User: The target is a cytidylyltransferase domain-containing protein from Fundidesulfovibrio: MRSGLLAIVPARGGSKGLPRKNLLDLGGKPLLAHSIAAALATPGIERVVVSTEDEDIARAARQWGAEVPFMRPAELARDESLLGEAVEHALEALAGQGYRPRAYCLLPPSHPFRHLEMMEELAASALEGFATVGTVRRMAPRTYFEPDGARYAPPELEQGPYFRPYGLFAAASLVPASRHFTREISDPAGLVDIDHAEDLLRARRILAANLFDARTGYLGCCW

The starting binder is a nanobody, numbered sequentially along its chain: QVQLQESGGGLVQPGGSLRLSCAASGSISDNYVVGWYRQAPGKQREPVAISLDEDYAYYAEPVKGRFTISRDNAQNKVYLQMNSLKPEDTAVYYCWLVSRDSLDYSWGQGTQVTVSS

Folding the sequences together gives this model.
């Protein structure tokens, strides 16, 4: 039986906080190549596709083992554009070429540290028939105020712990399904999200200190 | 760092066959994703075949049914059997691999394949 899991690496050319970030060096390869390598190494992912409007990013993606079977239209690569629009475009373009996966996963390049044990779990869950598979991170409780300044906290926020979606891995079934799977990301490597120069410096320090293991994740203590 | 060296390229007539070989300087057993790429003159480098494991391989649409990727772990070699060759298969062919243990890449130097009458 075919696996049917497509990996989509969304990598537009523009970024506000770190110009050209998807092409910046991290440990001897461009930032986007970390996501490509993790996807290629993951059992169950049958194709790794980069969605980009940028010719330099497309060239790098191919060099590092991804396919670029279409170019993302420029209007879908603006700061206001939604990742769902890029996914819809990618799926329609691939369907026009005769390919329809059972599920897809999104692997944004801004999360360079995806270890194999985690990726195997998430990819297997995406193929198991869950409607969605995602990652979440813990958030601090929020203090809310009534219009008159009185403290307000809904009961579920007081009881914690609370989680929010975290974009390290997001998958959806393309066949009908209803259950949802999530995994908490709490390790320092998995929580790297590169938006600004200081995030890239932290990622470089993790690699220089050999604190990221490609199979098992973050090797530092006390996290 | 595994080093890769391709061989087996050459000139062949349309309809002919070639077998490309890629020698690795270290073990390429089950902890590697291995593949072949090609770059035609004036074109971008593109994937041709990727062996994800012993039983599963991806092939680019133009080569399906004509090309077969295989590996010999005892000799640390990767092969690309190319049958029913066409002029559009003319390119420099590269092997590469990605380590599952480190996510490190290794690239070959390339071997020329020319299909012409």
């Amino acid at each position: 039986m075919r696996s049917g899991l497509l990996a989509i690496v969304p990598a537009r050319g523009g970024s506000k906080g770190l110009p050209r970030k998807n092409l910046l060096d991290l440990g001897g390869k461009p930032l986007l190549a970390h996501s490509i390598a993790a996807a290629l190494a993951t059992p169950g992912i049958e194709r790794v596709v980069v969605s980009t409007e940028d010719e330099d990013i497309a060239r790098a993606a191919r060099q590092w083992g991804a396919e670029v079977p279409f170019m993302r239209p420029a209007e879908l690569a603006r700061d206001e554009s939604l990742l769902g629009e890029a996914v819809e475009h990618a799926l329609e373009a691939l369907a026009g070429q005769g390919y329809r996966p059972r599920a897809y996963c999104l692997l944004p390049p801004s999360h360079p540290f995806r270890h194999l044990e985690m990726m195997e779990e998430l990819a297997a869950s995406a193929l198991e028939g869950f409607a969605t598979v995602g990652t979440v991170r813990r958030m601090a409780p929020r203090t809310y105020f009534e219009p008159d300044g009185a403290r307000y906290a809904p009961p579920e926020l007081e009881q914690g712990p609370y989680f929010r979606p975290y974009g390290l891995f997001a998958a959806a079934s393309l066949v009908p399904a209803s259950r949802h799977f999530t995994r908490e990301i709490s390790d320092p490597a998995g929580l790297v999200d590169i938006d600004h120069a200081e995030d890239l410096l932290r990622a470089r320090r993790i690699l220089a200190a050999n604190l990221f293991d490609a199979r098992t994740g973050y090797l530092g203590c006390c996290w | 760092q595994v080093q890769l060296q391709e061989s087996g390229g050459g000139l062949v007539q349309p309809g002919g066959s070639l077998r490309l070989s890629c020698a690795a300087s270290g073990s390429i057993s089950d902890n590697y994703v291995v593949g072949w790429y090609r770059q035609a003159p004036g074109k971008q480098r593109e994937p041709v075949a990727i062996s994800l494991d012993e039983d599963y391989a991806y092939y680019a649409e133009p080569v399906k049914g004509r090309f077969t990727i295989s590996r010999d772990n005892a000799q640390n070699k990767v092969y690309l059997q190319m049958n029913s060759l066409k002029p559009e298969d003319t390119a420099v062919y590269y092997c590469w691999l990605v380590s599952r243990d480190s996510l490190d890449y290794s690239w070959g130097q390339g071997t020329q394949v020319t299909v012409s009458s």

Where does it sit?

Advisor: Against the target helices bearing Ala37, Ala41 and Trp64, and nearby residues including Lys29, Glu46 and Glu67. All structures and outcomes here are computed, with nothing measured.

User: What does changing the binder's tyrosine 105 to phenylalanine do?

Advisor: The variant scores far below the starting design, our template. In CDR3, Tyr105 rests against target Lys29, Ala37 and Trp64, hydrogen-bonding to the latter two's backbones. Phenylalanine yields no reliable pose, suggesting the hydroxyl matters in this template.

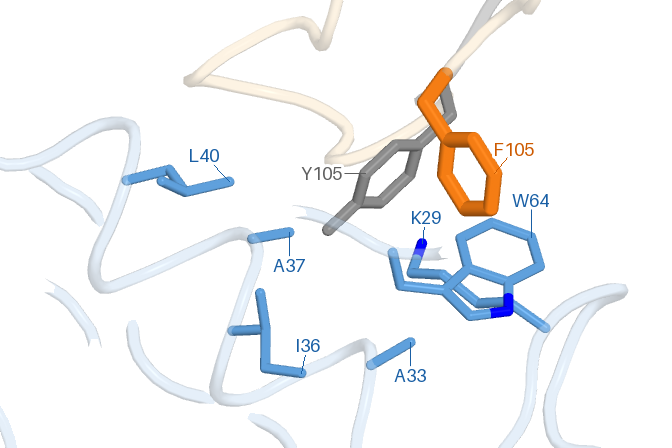
Tyrosine 105 (gray) to phenylalanine (orange), overlaid on the template's pose, with target Lys29, Ala37 and Trp64 (blue). Dashes in these pictures mark polar contacts in a single prediction; the text follows the consensus of the predictions, so the two can differ.

User: And leucine 103 to lysine?

Advisor: It underperforms badly in silico. This CDR3 leucine nestles against target Ala37, Ala38 and Ala214. Lysine leaves the docking uncertain, perhaps because these alanines cannot offset a charge.

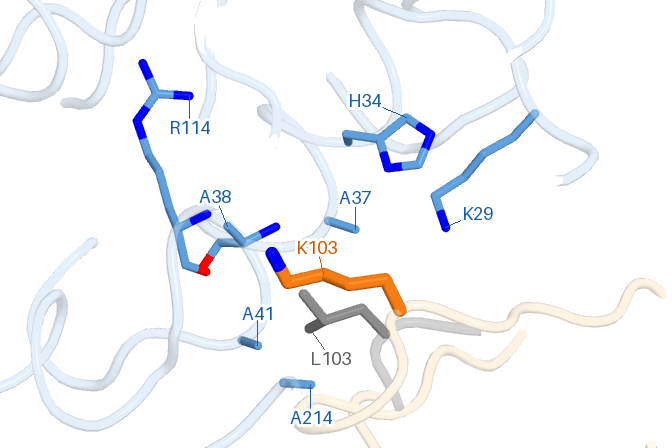
Leucine 103 to lysine on the template's pose, near target Ala37, Ala38 and Ala214.

User: Aspartate 53 to asparagine?

Advisor: This scores above the template and replaces it. Neither residue holds a steady target contact from this CDR2 position. Binder Arg45 gains a backbone hydrogen bond to target Gln63, while binder Asn31 loses its bond to target Arg215, a trade that does not clearly explain the gain.

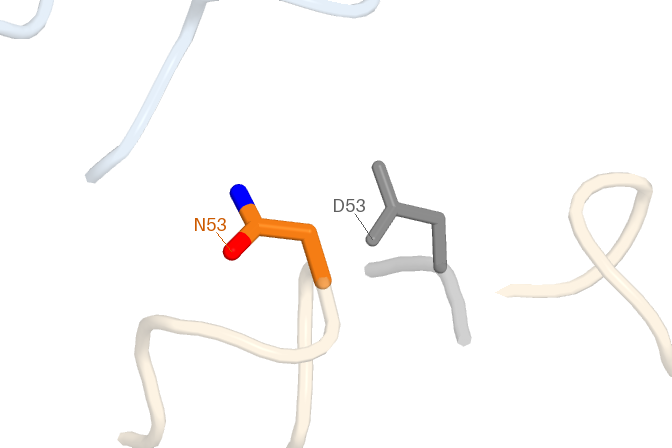
Aspartate 53 to asparagine, with no target residue close enough to draw.

User: What about arginine 100 to tyrosine?

Advisor: It is expected to hurt greatly. Arg100, in CDR3, lies against target Ala41 and hydrogen-bonds to its backbone. Tyrosine gives no dependable pose; its rigid ring may not reproduce that reach.

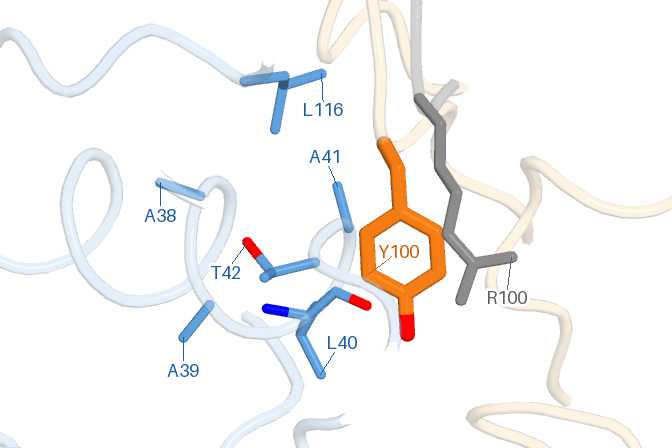
Arginine 100 to tyrosine on the template's pose, near target Leu40 and Ala41.

User: Tyrosine 105 to phenylalanine on the current template?

Advisor: It underperforms in silico. The ring still meets target Lys29, Ala37 and Trp64, but the hydrogen bond to Trp64's backbone disappears, again suggesting that a polar tip helps. Binder Gln44 also loses contact with target Arg59.

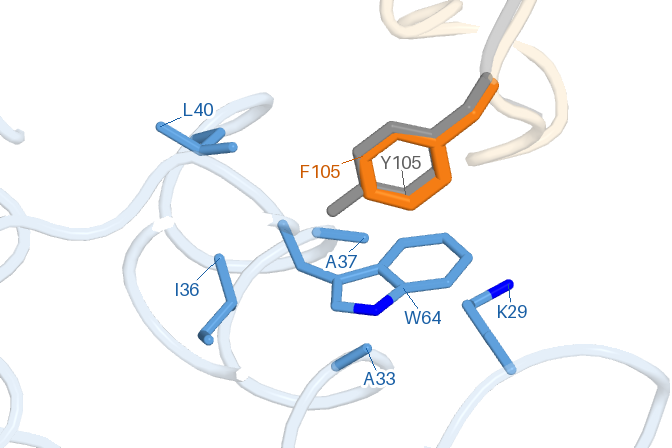
Tyrosine 105 to phenylalanine, beside target Lys29, Ala37 and Trp64.

User: Valine 98 to aspartate?

Advisor: The variant scores far below the template. Val98, in CDR3, only grazes target Leu40. With aspartate the binder cannot be placed reliably, plausibly because burying a charge beside leucine is costly.

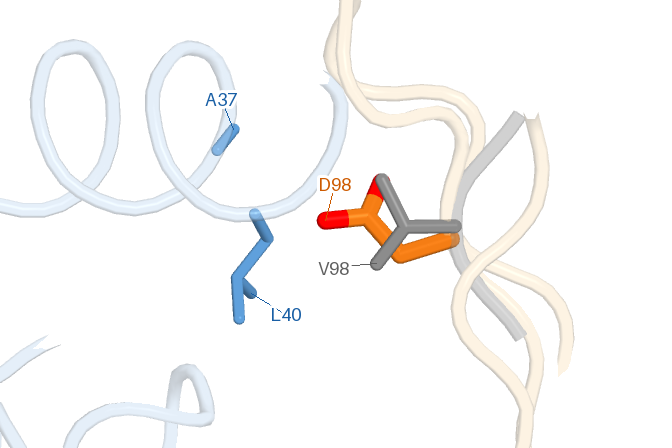
Valine 98 to aspartate on the template's pose, near target Ala37 and Leu40.

User: How does tyrosine 105 to glycine fare?

Advisor: It underperforms heavily in silico. Without a side chain, the position loses its hold on target Lys29, Ala37 and Trp64. The binder shifts, its framework Tyr37 moving from target Arg62 and Gln63 to Gly65, so a side chain at 105 probably helps set the orientation.

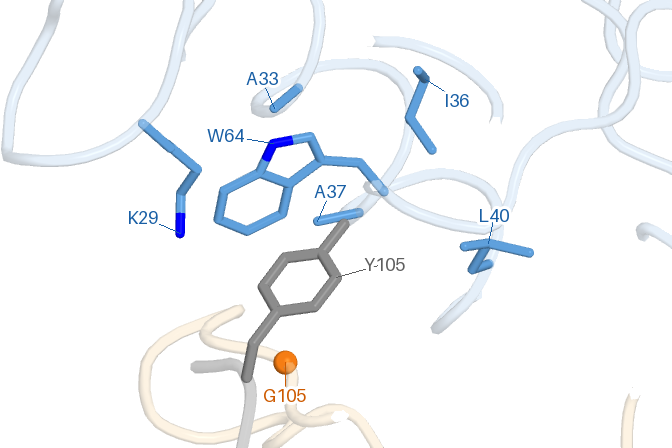
Tyrosine 105 to glycine, with target Lys29, Ala37 and Trp64.

User: Arginine 100 to glutamine?

Advisor: This edit is expected to hurt considerably. No trustworthy pose emerges. Glutamine can donate hydrogen bonds, but being shorter and neutral, it may not replace arginine at target Ala41's backbone.

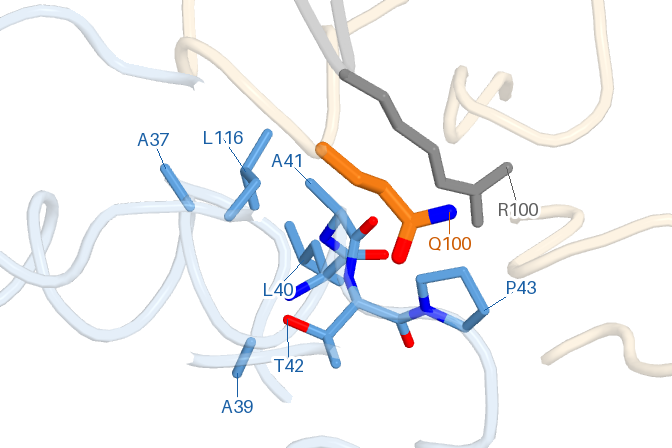
Arginine 100 to glutamine on the template's pose, near target Leu40 and Ala41.

User: And tyrosine 56 to aspartate?

Advisor: It scores far below the template. The CDR2 ring leans on target Arg2 and Glu46. Aspartate leaves the placement unresolved, possibly because it removes that broad surface and brings negative charge near a glutamate.

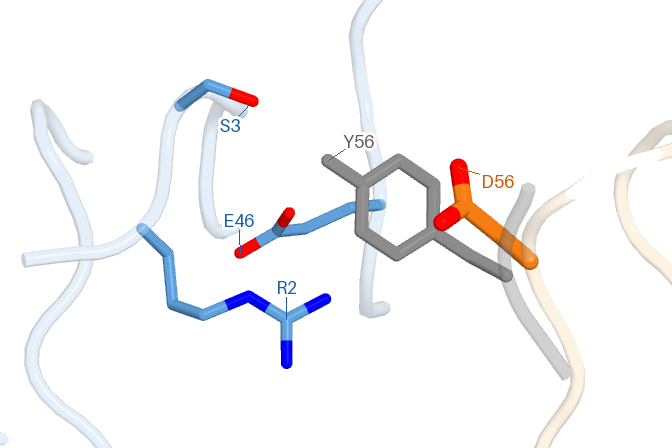
Tyrosine 56 to aspartate on the template's pose, near target Arg2 and Glu46.

User: Valine 98 to phenylalanine?

Advisor: The variant outperforms in silico and becomes the template. Where valine just brushed target Leu40, phenylalanine covers Ala37, Leu40 and Ala41. Filling this nonpolar patch seems to outweigh losses elsewhere, including binder Asp101's salt bridge to target Arg215. Binder Arg100 now bonds to target Leu40's backbone.

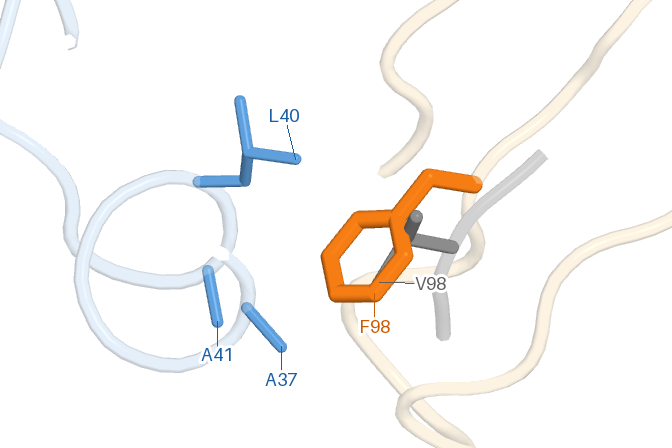
Valine 98 to phenylalanine, beside target Ala37, Leu40 and Ala41.

User: What about arginine 100 to glutamate?

Advisor: It is expected to hurt severely. Glutamate reverses the charge and cannot donate arginine's hydrogen bond to target Leu40's backbone, which may be why no convincing pose appears.

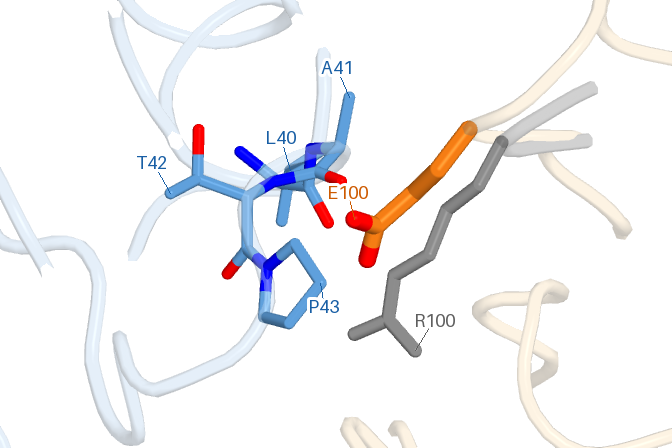
Arginine 100 to glutamate on the template's pose, near target Leu40 and Ala41.

User: Leucine 52 to tryptophan?

Advisor: This scores below the template. In CDR2, leucine touches target Leu40 and Arg47; tryptophan keeps the first and swaps the second for Glu67. Its bulk may disturb its neighbours, since binder Ile50 leaves target Gly65 and binder Asp55 loses its backbone bond to target Arg2.

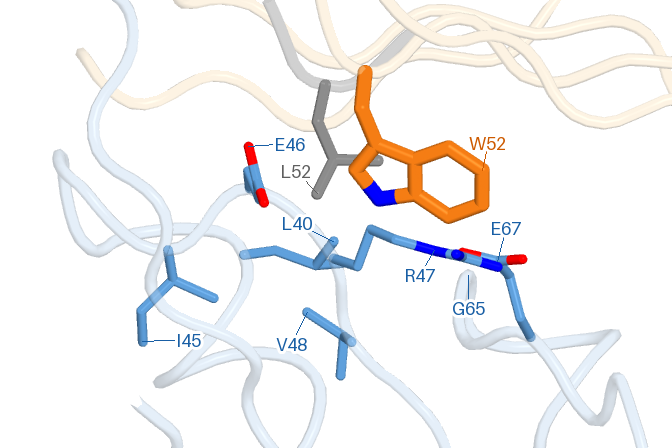
Leucine 52 to tryptophan, with target Leu40, Arg47 and Glu67.

User: And leucine 52 to valine?

Advisor: It scores about level, and the template stays. Valine gives up leucine's packing and merely skims target Ile45 and Glu46, so that packing appears dispensable. Binder Asp55's bond disappears here too, making its loss alone an unlikely explanation for tryptophan's result.

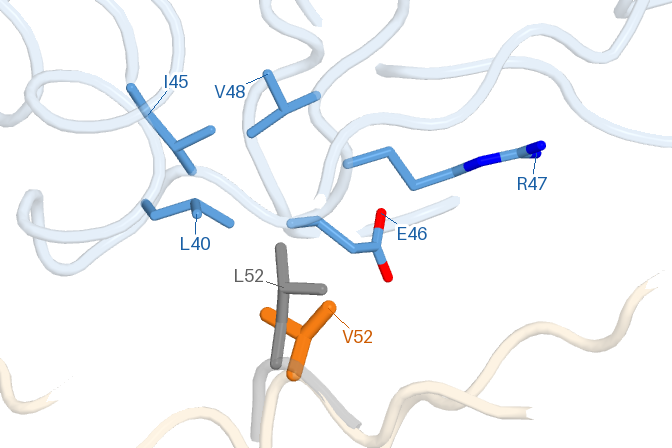
Leucine 52 to valine, with target Leu40, Ile45 and Glu46.

User: How does tyrosine 105 to glutamine fare?

Advisor: It outperforms the template in silico and is carried forward. Glutamine stays against target Trp64 without tyrosine's hydrogen bond, so neither that bond nor the ring is essential here. Binder Leu103 gains a backbone bond to target Lys29, though some contacts elsewhere lapse. A slimmer polar side chain may let CDR3 settle better with Phe98 present.

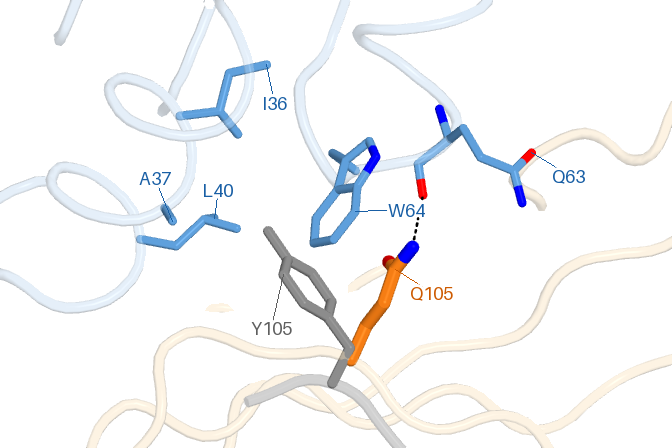
Tyrosine 105 to glutamine, beside target Ala37, Gln63 and Trp64.

User: Phenylalanine 98 to tyrosine?

Advisor: The variant scores far below the template. Tyrosine keeps the contacts with target Ala37, Leu40 and Ala41 and adds a hydrogen bond to Ala37's backbone, while binder Asp55 loses its bond to target Arg2. The contacts do not explain so large a drop; stripping water from the hydroxyl may cost more than its bond repays.

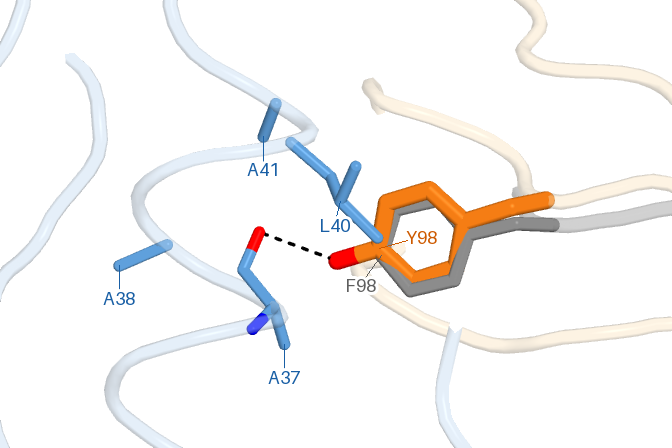
Phenylalanine 98 to tyrosine, beside target Ala37, Leu40 and Ala41.

User: Which design comes out best overall?

Advisor: The one combining aspartate 53 to asparagine, valine 98 to phenylalanine and tyrosine 105 to glutamine. It scores far above the start, with a confidently predicted interface: QVQLQESGGGLVQPGGSLRLSCAASGSISDNYVVGWYRQAPGKQREPVAISLNEDYAYYAEPVKGRFTISRDNAQNKVYLQMNSLKPEDTAVYYCWLFSRDSLDQSWGQGTQVTVSS

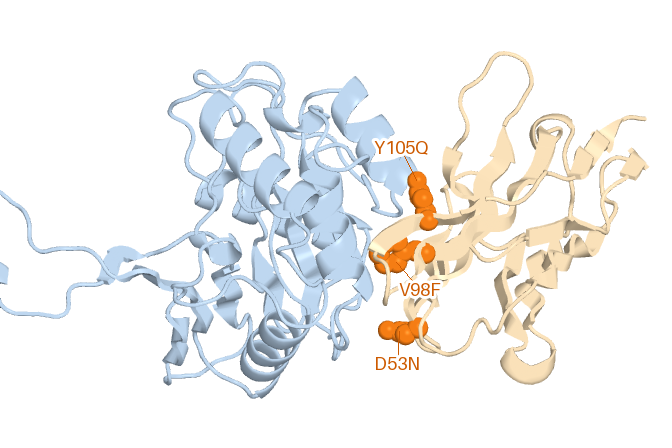
The final complex, with the target pale blue, the binder pale orange and side chains that differ from the start as orange spheres.

User: What does this target want from a binder?

Advisor: The predictions favor a CDR3 that lays nonpolar side chains on the target helix around Ala37, namely the binder's Phe98 and Leu103, with its Arg100 reaching that helix's backbone. At binder position 105 they favor a polar-tipped side chain against target Trp64, with glutamine preferred when Phe98 is present. In CDR2 they favor Asn53, a modest aliphatic residue at 52, and Tyr56, which ends up hydrogen-bonded to target Arg47 and Glu67.

They disfavor lysine at binder position 103, aspartate at 56 or 98, a hydroxyl on Phe98, tryptophan at 52, glycine or phenylalanine at 105, and every replacement tried for Arg100.